Mutations at the interface of a minibinder with a YkoP-like protein

The surface covered by the binder is largely helical, with aromatic and aliphatic side chains interspersed with arginines, and extends onto neighbouring strands and loops. It belongs to a YkoP-like domain-containing protein from Bacillales. All structures and effects on binding described here are computed, and however reasonable they seem, none has been measured.

The target sequence is: MNASLLWLWGHWDSIYQRCTRLQYVDKGNNIFRIVLLRYRGEPLVTSDEHMICPGDLIVKLHIHNYYFATLCKGVKDELRLVLLLRRHIMQSMPKMTAYLEKLERWEEVKGIVGTTMLHKGVEPLGFSISDVPMNWFFRYKRWYLRLMLRIIHPDGKGRVQRLKQDMPLKRVYMSKEQLLYRYGSGAHQPTGEGL

The starting 86-residue minibinder is: GIEELLEELIEAIEKGDKKEFKKTFIELLKEFAKLNGNDYEFDEDNEDEKKFLAAAEKAIDKDGKFKEFKLLLVYGLLEPYFFYFD

Here is the predicted structure of the unmutated complex.
Amino acid sequence: MNASLLWLWGHWDSIYQRCTRLQYVDKGNNIFRIVLLRYRGEPLVTSDEHMICPGDLIVKLHIHNYYFATLCKGVKDELRLVLLLRRHIMQSMPKMTAYLEKLERWEEVKGIVGTTMLHKGVEPLGFSISDVPMNWFFRYKRWYLRLMLRIIHPDGKGRVQRLKQDMPLKRVYMSKEQLLYRYGSGAHQPTGEGL
Amino acid sequence: GIEELLEELIEAIEKGDKKEFKKTFIELLKEFAKLNGNDYEFDEDNEDEKKFLAAAEKAIDKDGKFKEFKLLLVYGLLEPYFFYFD
């Protein structure tokens, strides 16, 4: 993406943040923005047998896509993008966890939840993965994936169809207990060394 | 909803209709705020909003050269739509 378009995206991103009131974990140094929401959807069960149920207070986890784009200038290979995203997620998790522990309503929070197409490789970081509702998925396929992948990927329309099959939108999540165990202040952090 | 506003926004760009673009863009921001449980009011004195609209209007004037701008709008505007589903 050229410098003029990236500059323009930065202004849009600022408008979007004010519109949504997303909270930066550490602007310019951490890939995450967050907001507190009441969870809607099917119950989410983690491997430690905790549950995130409809109506629970959760942290909705957002990748700061503008910031990630500034980190990934010139990268066109999908596998490299996934690996870079995974690395930045891994590097960002400890400070994000420390930020969440300072939230006034932290004691009420049951877990963290996000939605992404770039979900491969996050399970070793502690995330569980589940499907999104099918009607939401079909709207996503109609408006976003078809247009964005056809324009962004120079390989033509036939490869767009194969990429859609390989990049399903997924919900990623972790209980508060799992998050604190892996990334909390008491975790004696080897997490930056080899995830 | 948001899908219809995005189509209207793209049509305004293709017609070169700057007034309709601004109107539709503001309505789209209000819809994104509603998805997050917020009310949003457009602020003409905000520097980011002024710079974005000025750049968008300049891009609208350059017929046939807007592939990257349309892509930026679709990508940047659709992200909020997907990340506020329950």

Binder helix 1 lies against target W143, helices 2 and 3 cover the target's N-terminal helix, and helix 4 reaches both regions. Each mutant is made from, and compared with, the baseline, meaning the best design so far.

The mutant F52K+E79S comes out far behind in the prediction. Binder F52, in helix 3, rests on target L8, W12 and I15, and E79, in helix 4, hydrogen-bonds to target N65. The mutant cannot be placed reliably. A charge on that hydrophobic patch is a plausible cause, although the mutations are not tested separately.

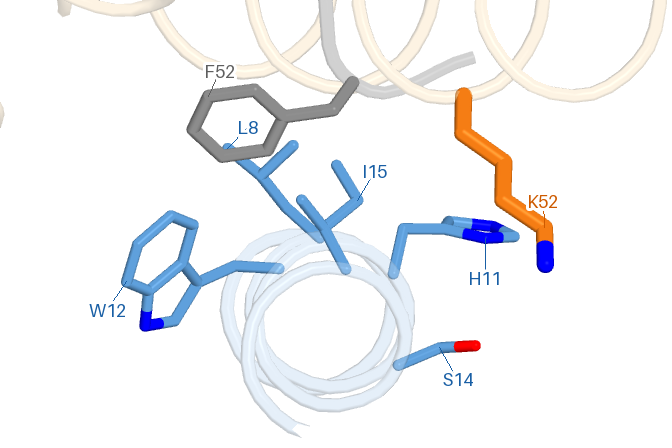
F52K laid onto the earlier pose, with the old side chain gray, the new one orange and target L8, H11, W12, S14 and I15 blue. These views use one predicted model apiece and draw its polar contacts as dashes; the text counts only contacts that most of the models share.

With N38S+L71R, the modelled interface improves, and both mutations enter the baseline. In a shifted pose, loop residue 38 hydrogen-bonds to the target backbone at R18 instead of C19 and T20. Residue 71, in helix 4, moves from target I151 and I152 to L147, near the like charge of R150. These contacts do not single out the helpful mutation.

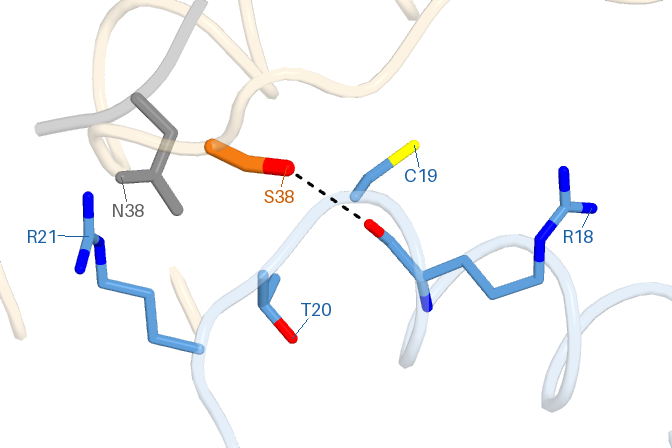
N38S beside target R18, C19, T20 and R21.

G76A comes out ahead in the prediction and is carried forward. The glycine in helix 4 only grazes target Y144, whereas alanine, after a shift in pose, sits against target W12. Its methyl group probably adds hydrophobic packing and may steady the helix.

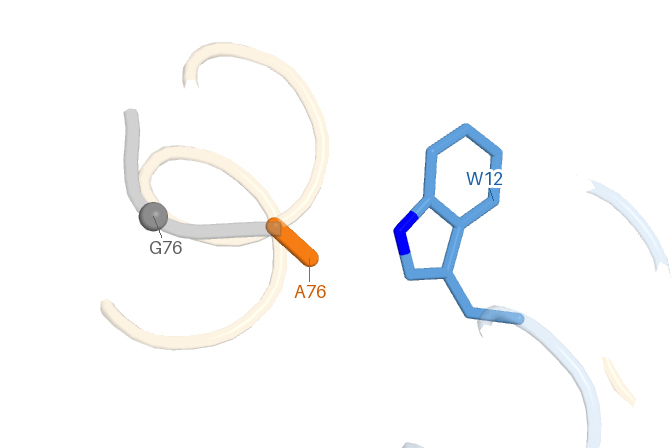
G76A beside target W12, with the old binder laid onto the new pose.

N36A+V74A improves the modelled interface and becomes the baseline. Binder A36, in helix 2, still touches target T20 but loses a backbone hydrogen bond to R21. In helix 4, A74 meets target L147, where valine only brushed M148 and I152. Binder I13 also reaches target I151, so the smaller side chains may allow closer seating.

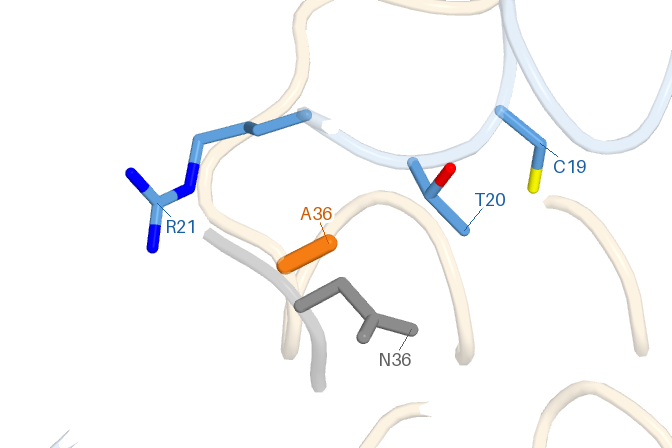
N36A beside target C19, T20 and R21.

The double reversion S38N+A74V falls far behind in the prediction. Binder N38 touches target R21 but lacks the bond to the R18 backbone, and V74 leaves target L147 for M148 and I151. In binder helix 1, I10, I13 and E14 each lose a contact, suggesting a wider disturbance.

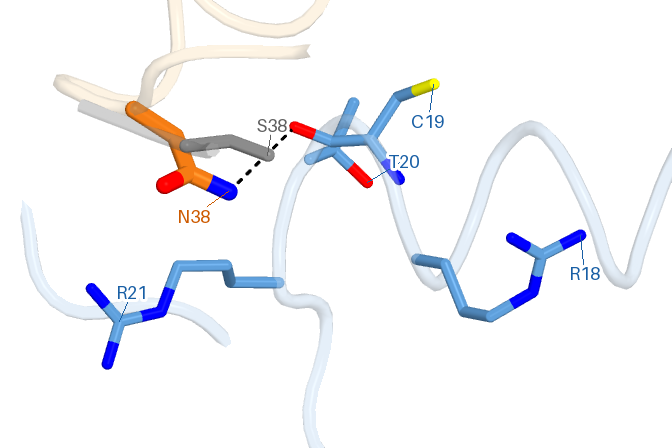
S38N beside target R18, C19, T20 and R21.

With E3M, the modelled interface deteriorates. Methionine in helix 1 still lies against target W143 but cannot replace the salt bridge to R139. That charge pair may anchor the helix, since contacts further along it also disappear.

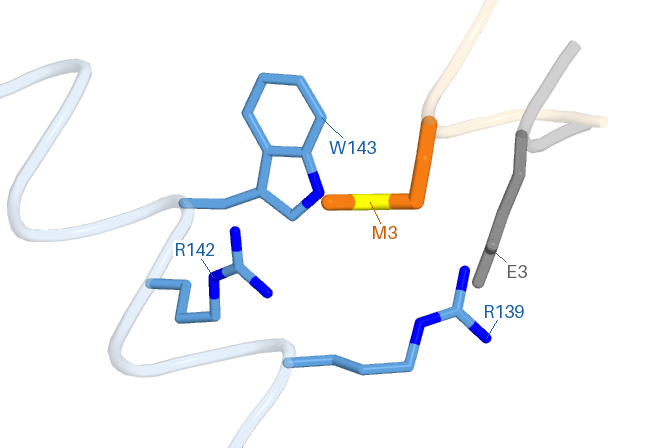
E3M beside target R139, R142 and W143.

K67Q+R71K comes out behind in the prediction. In helix 4, Q67 gains a hydrogen bond to the backbone of target I151. Binder R71, which in this baseline touches target I152 and hydrogen-bonds to H153, gives way to a lysine that scarcely reaches I151.

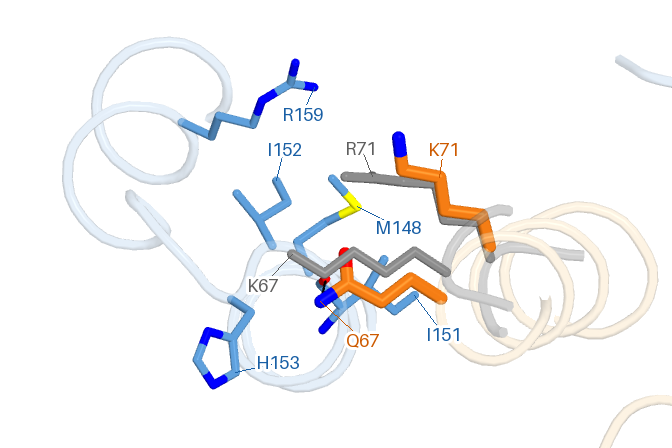
K67Q+R71K beside target M148, I151, I152, H153 and R159.

Y81D makes the modelled interface deteriorate. The tyrosine in helix 4 hydrogen-bonds to target R139, whereas the shorter aspartate engages target H62 in a shifted pose. The new bond apparently does not compensate for the old one and the accompanying losses along binder helix 1.

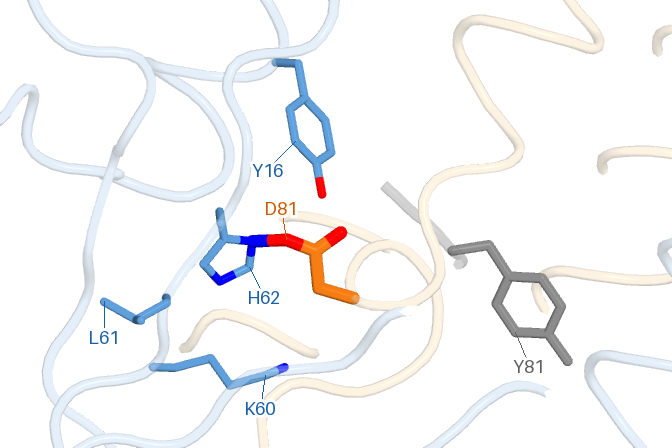
Y81D beside target Y16, K60 and H62, with the old binder laid onto the new pose.

For E7K+F85L, the modelled interface deteriorates sharply. Binder E7, in helix 1, forms salt bridges with target R146 and R150; lysine finds no stable partner and is probably repelled. The pose shifts, and L85, in the binder's tail, meets target F137, where phenylalanine only skimmed L37 and R40.

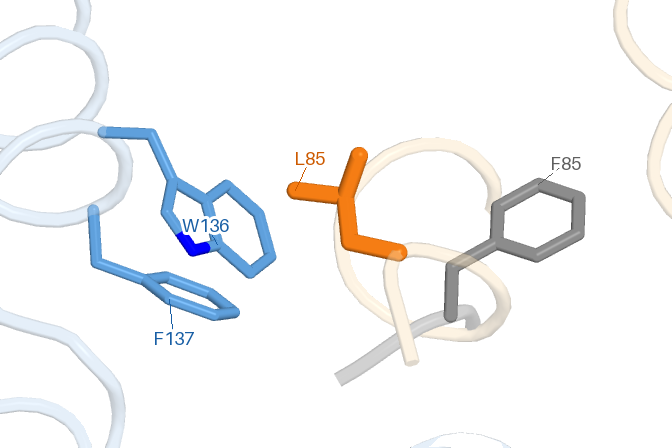
F85L beside target W136 and F137, with the old binder laid onto the new pose.

L6F+F85L ends up behind in the prediction. Residue 6, in helix 1, stays against target W143, while L85 makes no lasting contact. Binder E3 loses its salt bridge and I10 leaves target W143 and L147. The larger ring may displace its neighbours, but its effect is not isolated.

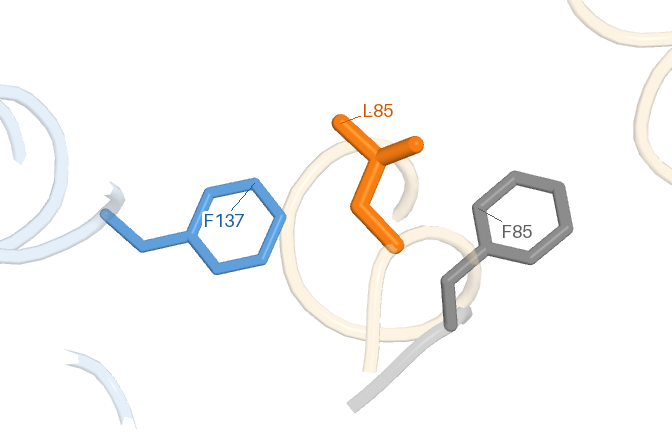
F85L beside target F137, with the old binder laid onto the new pose.

With A36V+F52Y, the modelled interface deteriorates. Binder V36 trades contact with target T20 for a backbone hydrogen bond to R21, while Y52 retains target L8, W12 and I15. Either a branched residue in helix 2 or a hydroxyl on the hydrophobic patch could be responsible.

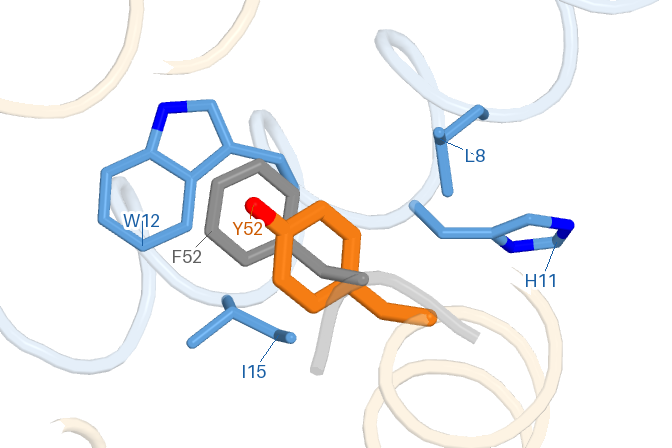
F52Y beside target L8, H11, W12 and I15.

K67Q alone comes out about level in the prediction and is not adopted. The lysine hardly reaches target I152 and H153, and glutamine settles against I152 without evident benefit. This points to R71K as the likely liability in the earlier pair, perhaps because lysine lacks arginine's reach and hydrogen-bonding geometry.

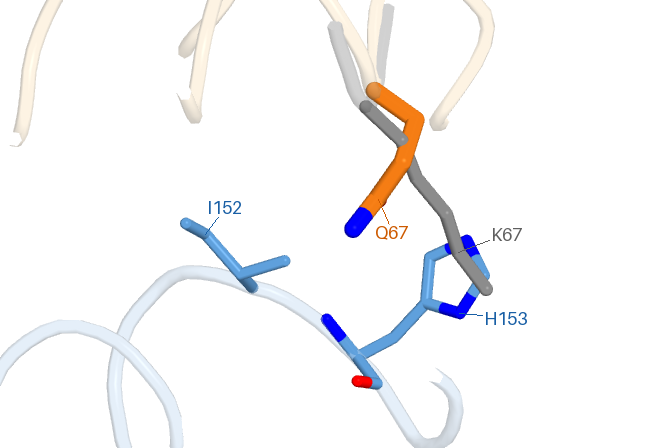
K67Q beside target I152 and H153.

S38N alone comes out far behind in the prediction. The local contacts do not explain this, as asparagine keeps the bonds to the backbone of target R18 and C19 and adds one to R21. Binder I10 and I13 do lose contacts, so the larger loop residue may alter the overall seating. This mutation could account for the result of S38N+A74V.

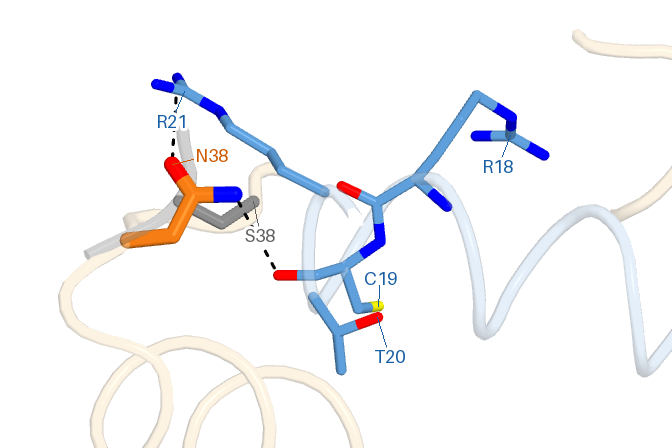
S38N beside target R18, C19, T20 and R21.

Y40I+F85L causes the modelled interface to deteriorate greatly. Binder Y40, in the loop after helix 2, lies against target R18 and C19, and the mutant has no dependable placement. Since F85 makes little contact, loss of the tyrosine ring is a reasonable suspect, though every mutant containing F85L has fallen behind.

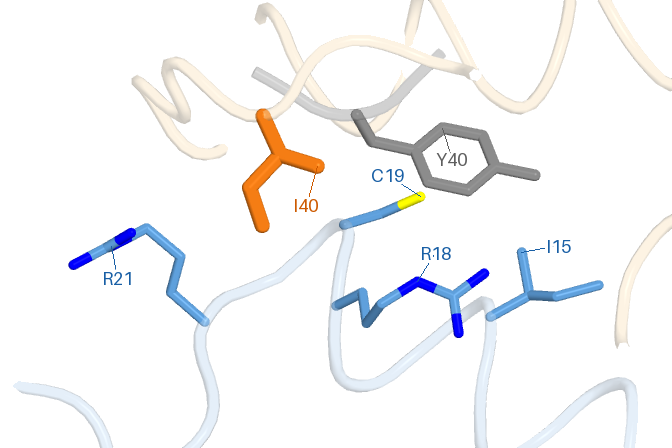
Y40I beside target I15, R18, C19 and R21.

The prediction puts F52I+D86L far behind. As the pose shifts, residue 52 exchanges target I15 for H11. The binder's terminal D86 touches target W136 and pairs with R171, whereas leucine meets only T115. Losing the aromatic ring, the salt bridge or both may be the cause.

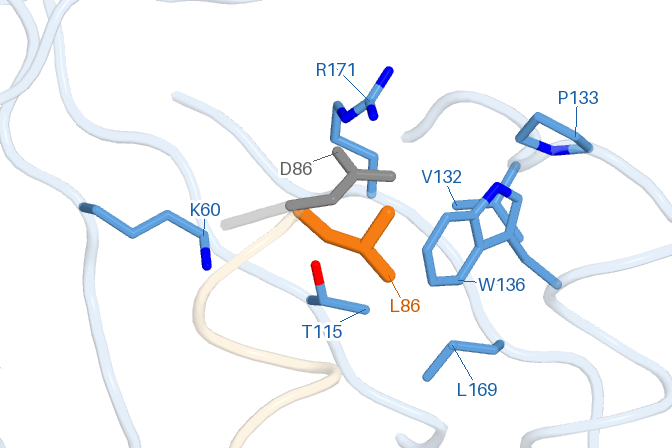
D86L beside target K60, T115, W136, L169 and R171.

With L77G, the modelled interface deteriorates. The leucine has only marginal contact with target L147 and glycine has no steady contact, so direct packing explains little. Glycine may loosen helix 4, which would be consistent with the shifted pose.

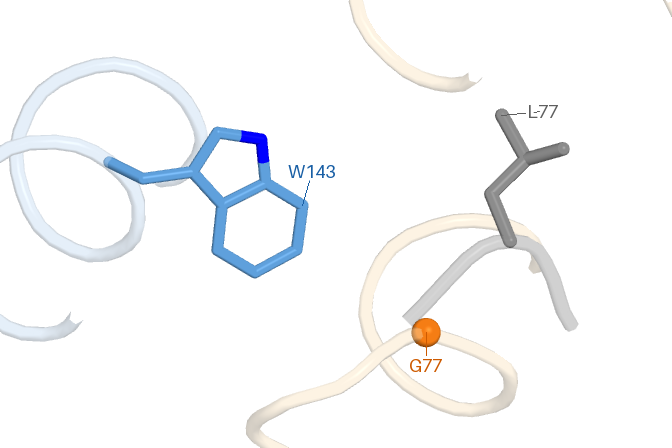
L77G beside target W143, with the old binder laid onto the new pose.

L78A comes out behind in the prediction. From helix 4, the leucine spans target W143, Y144 and L147, while alanine reaches only W143, probably leaving this hydrophobic site underfilled.

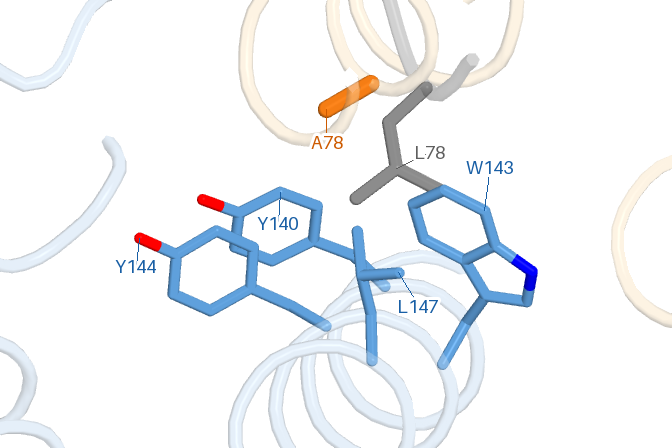
L78A beside target Y140, W143, Y144 and L147.

For A36N+Y84F, the modelled interface deteriorates markedly. Binder residue 36 still touches target T20. At the end of helix 4, Y84 nestles among target T20, L22, V35 and H62, but phenylalanine holds none of them in the shifted pose. The hydroxyl may help position the ring, although A36N may share the responsibility.

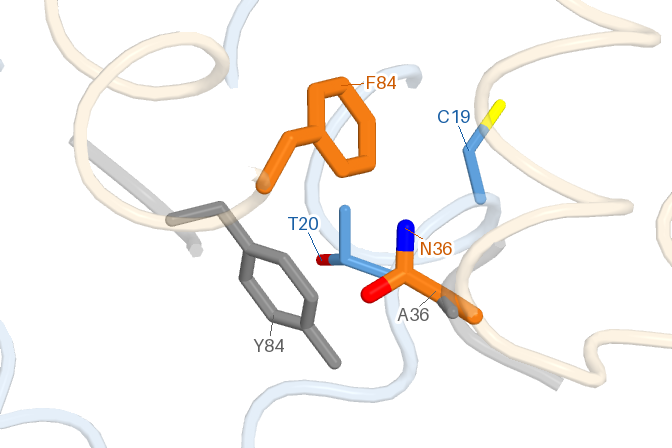
A36N+Y84F beside target C19 and T20, with the old binder laid onto the new pose.

The best design overall is therefore the baseline established by N36A+V74A. It carries N36A+N38S+L71R+V74A+G76A, has a confidently modelled interface and comes out far ahead of the start in the prediction.

Its sequence is: GIEELLEELIEAIEKGDKKEFKKTFIELLKEFAKLAGSDYEFDEDNEDEKKFLAAAEKAIDKDGKFKEFKRLLAYALLEPYFFYFD

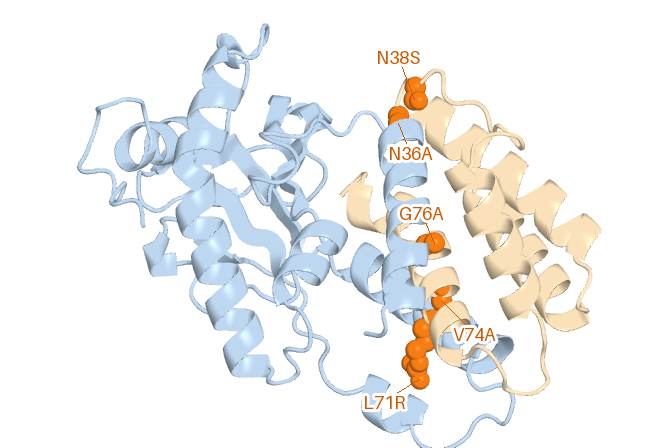
The final complex, with the target pale blue, the binder pale orange and side chains that differ from the start as orange spheres.

Against this target, the predictions favor a hydrophobic core bordered by acidic residues. Binder F52 covers target L8, W12 and I15, L78 spans target W143, Y144 and L147, and tyrosines at binder positions 40, 81 and 84 extend the interface. Binder E3, E7 and D86 pair with target arginines. Of these, only positions 3, 78 and 81 are tested alone. The predictions also favor small residues at close approaches, most clearly S38 and A76 and, jointly, A36 and A74, along with arginine at 71. Position 67 accepts lysine or glutamine.

The predictions disfavor asparagine at binder position 38 and glycine at 77, and probably also polar groups at 52 and lysine at 7. They tend to favor designs that keep helix 1 seated along target W143 to I151, as a new local contact repeatedly fails to make up for losses there.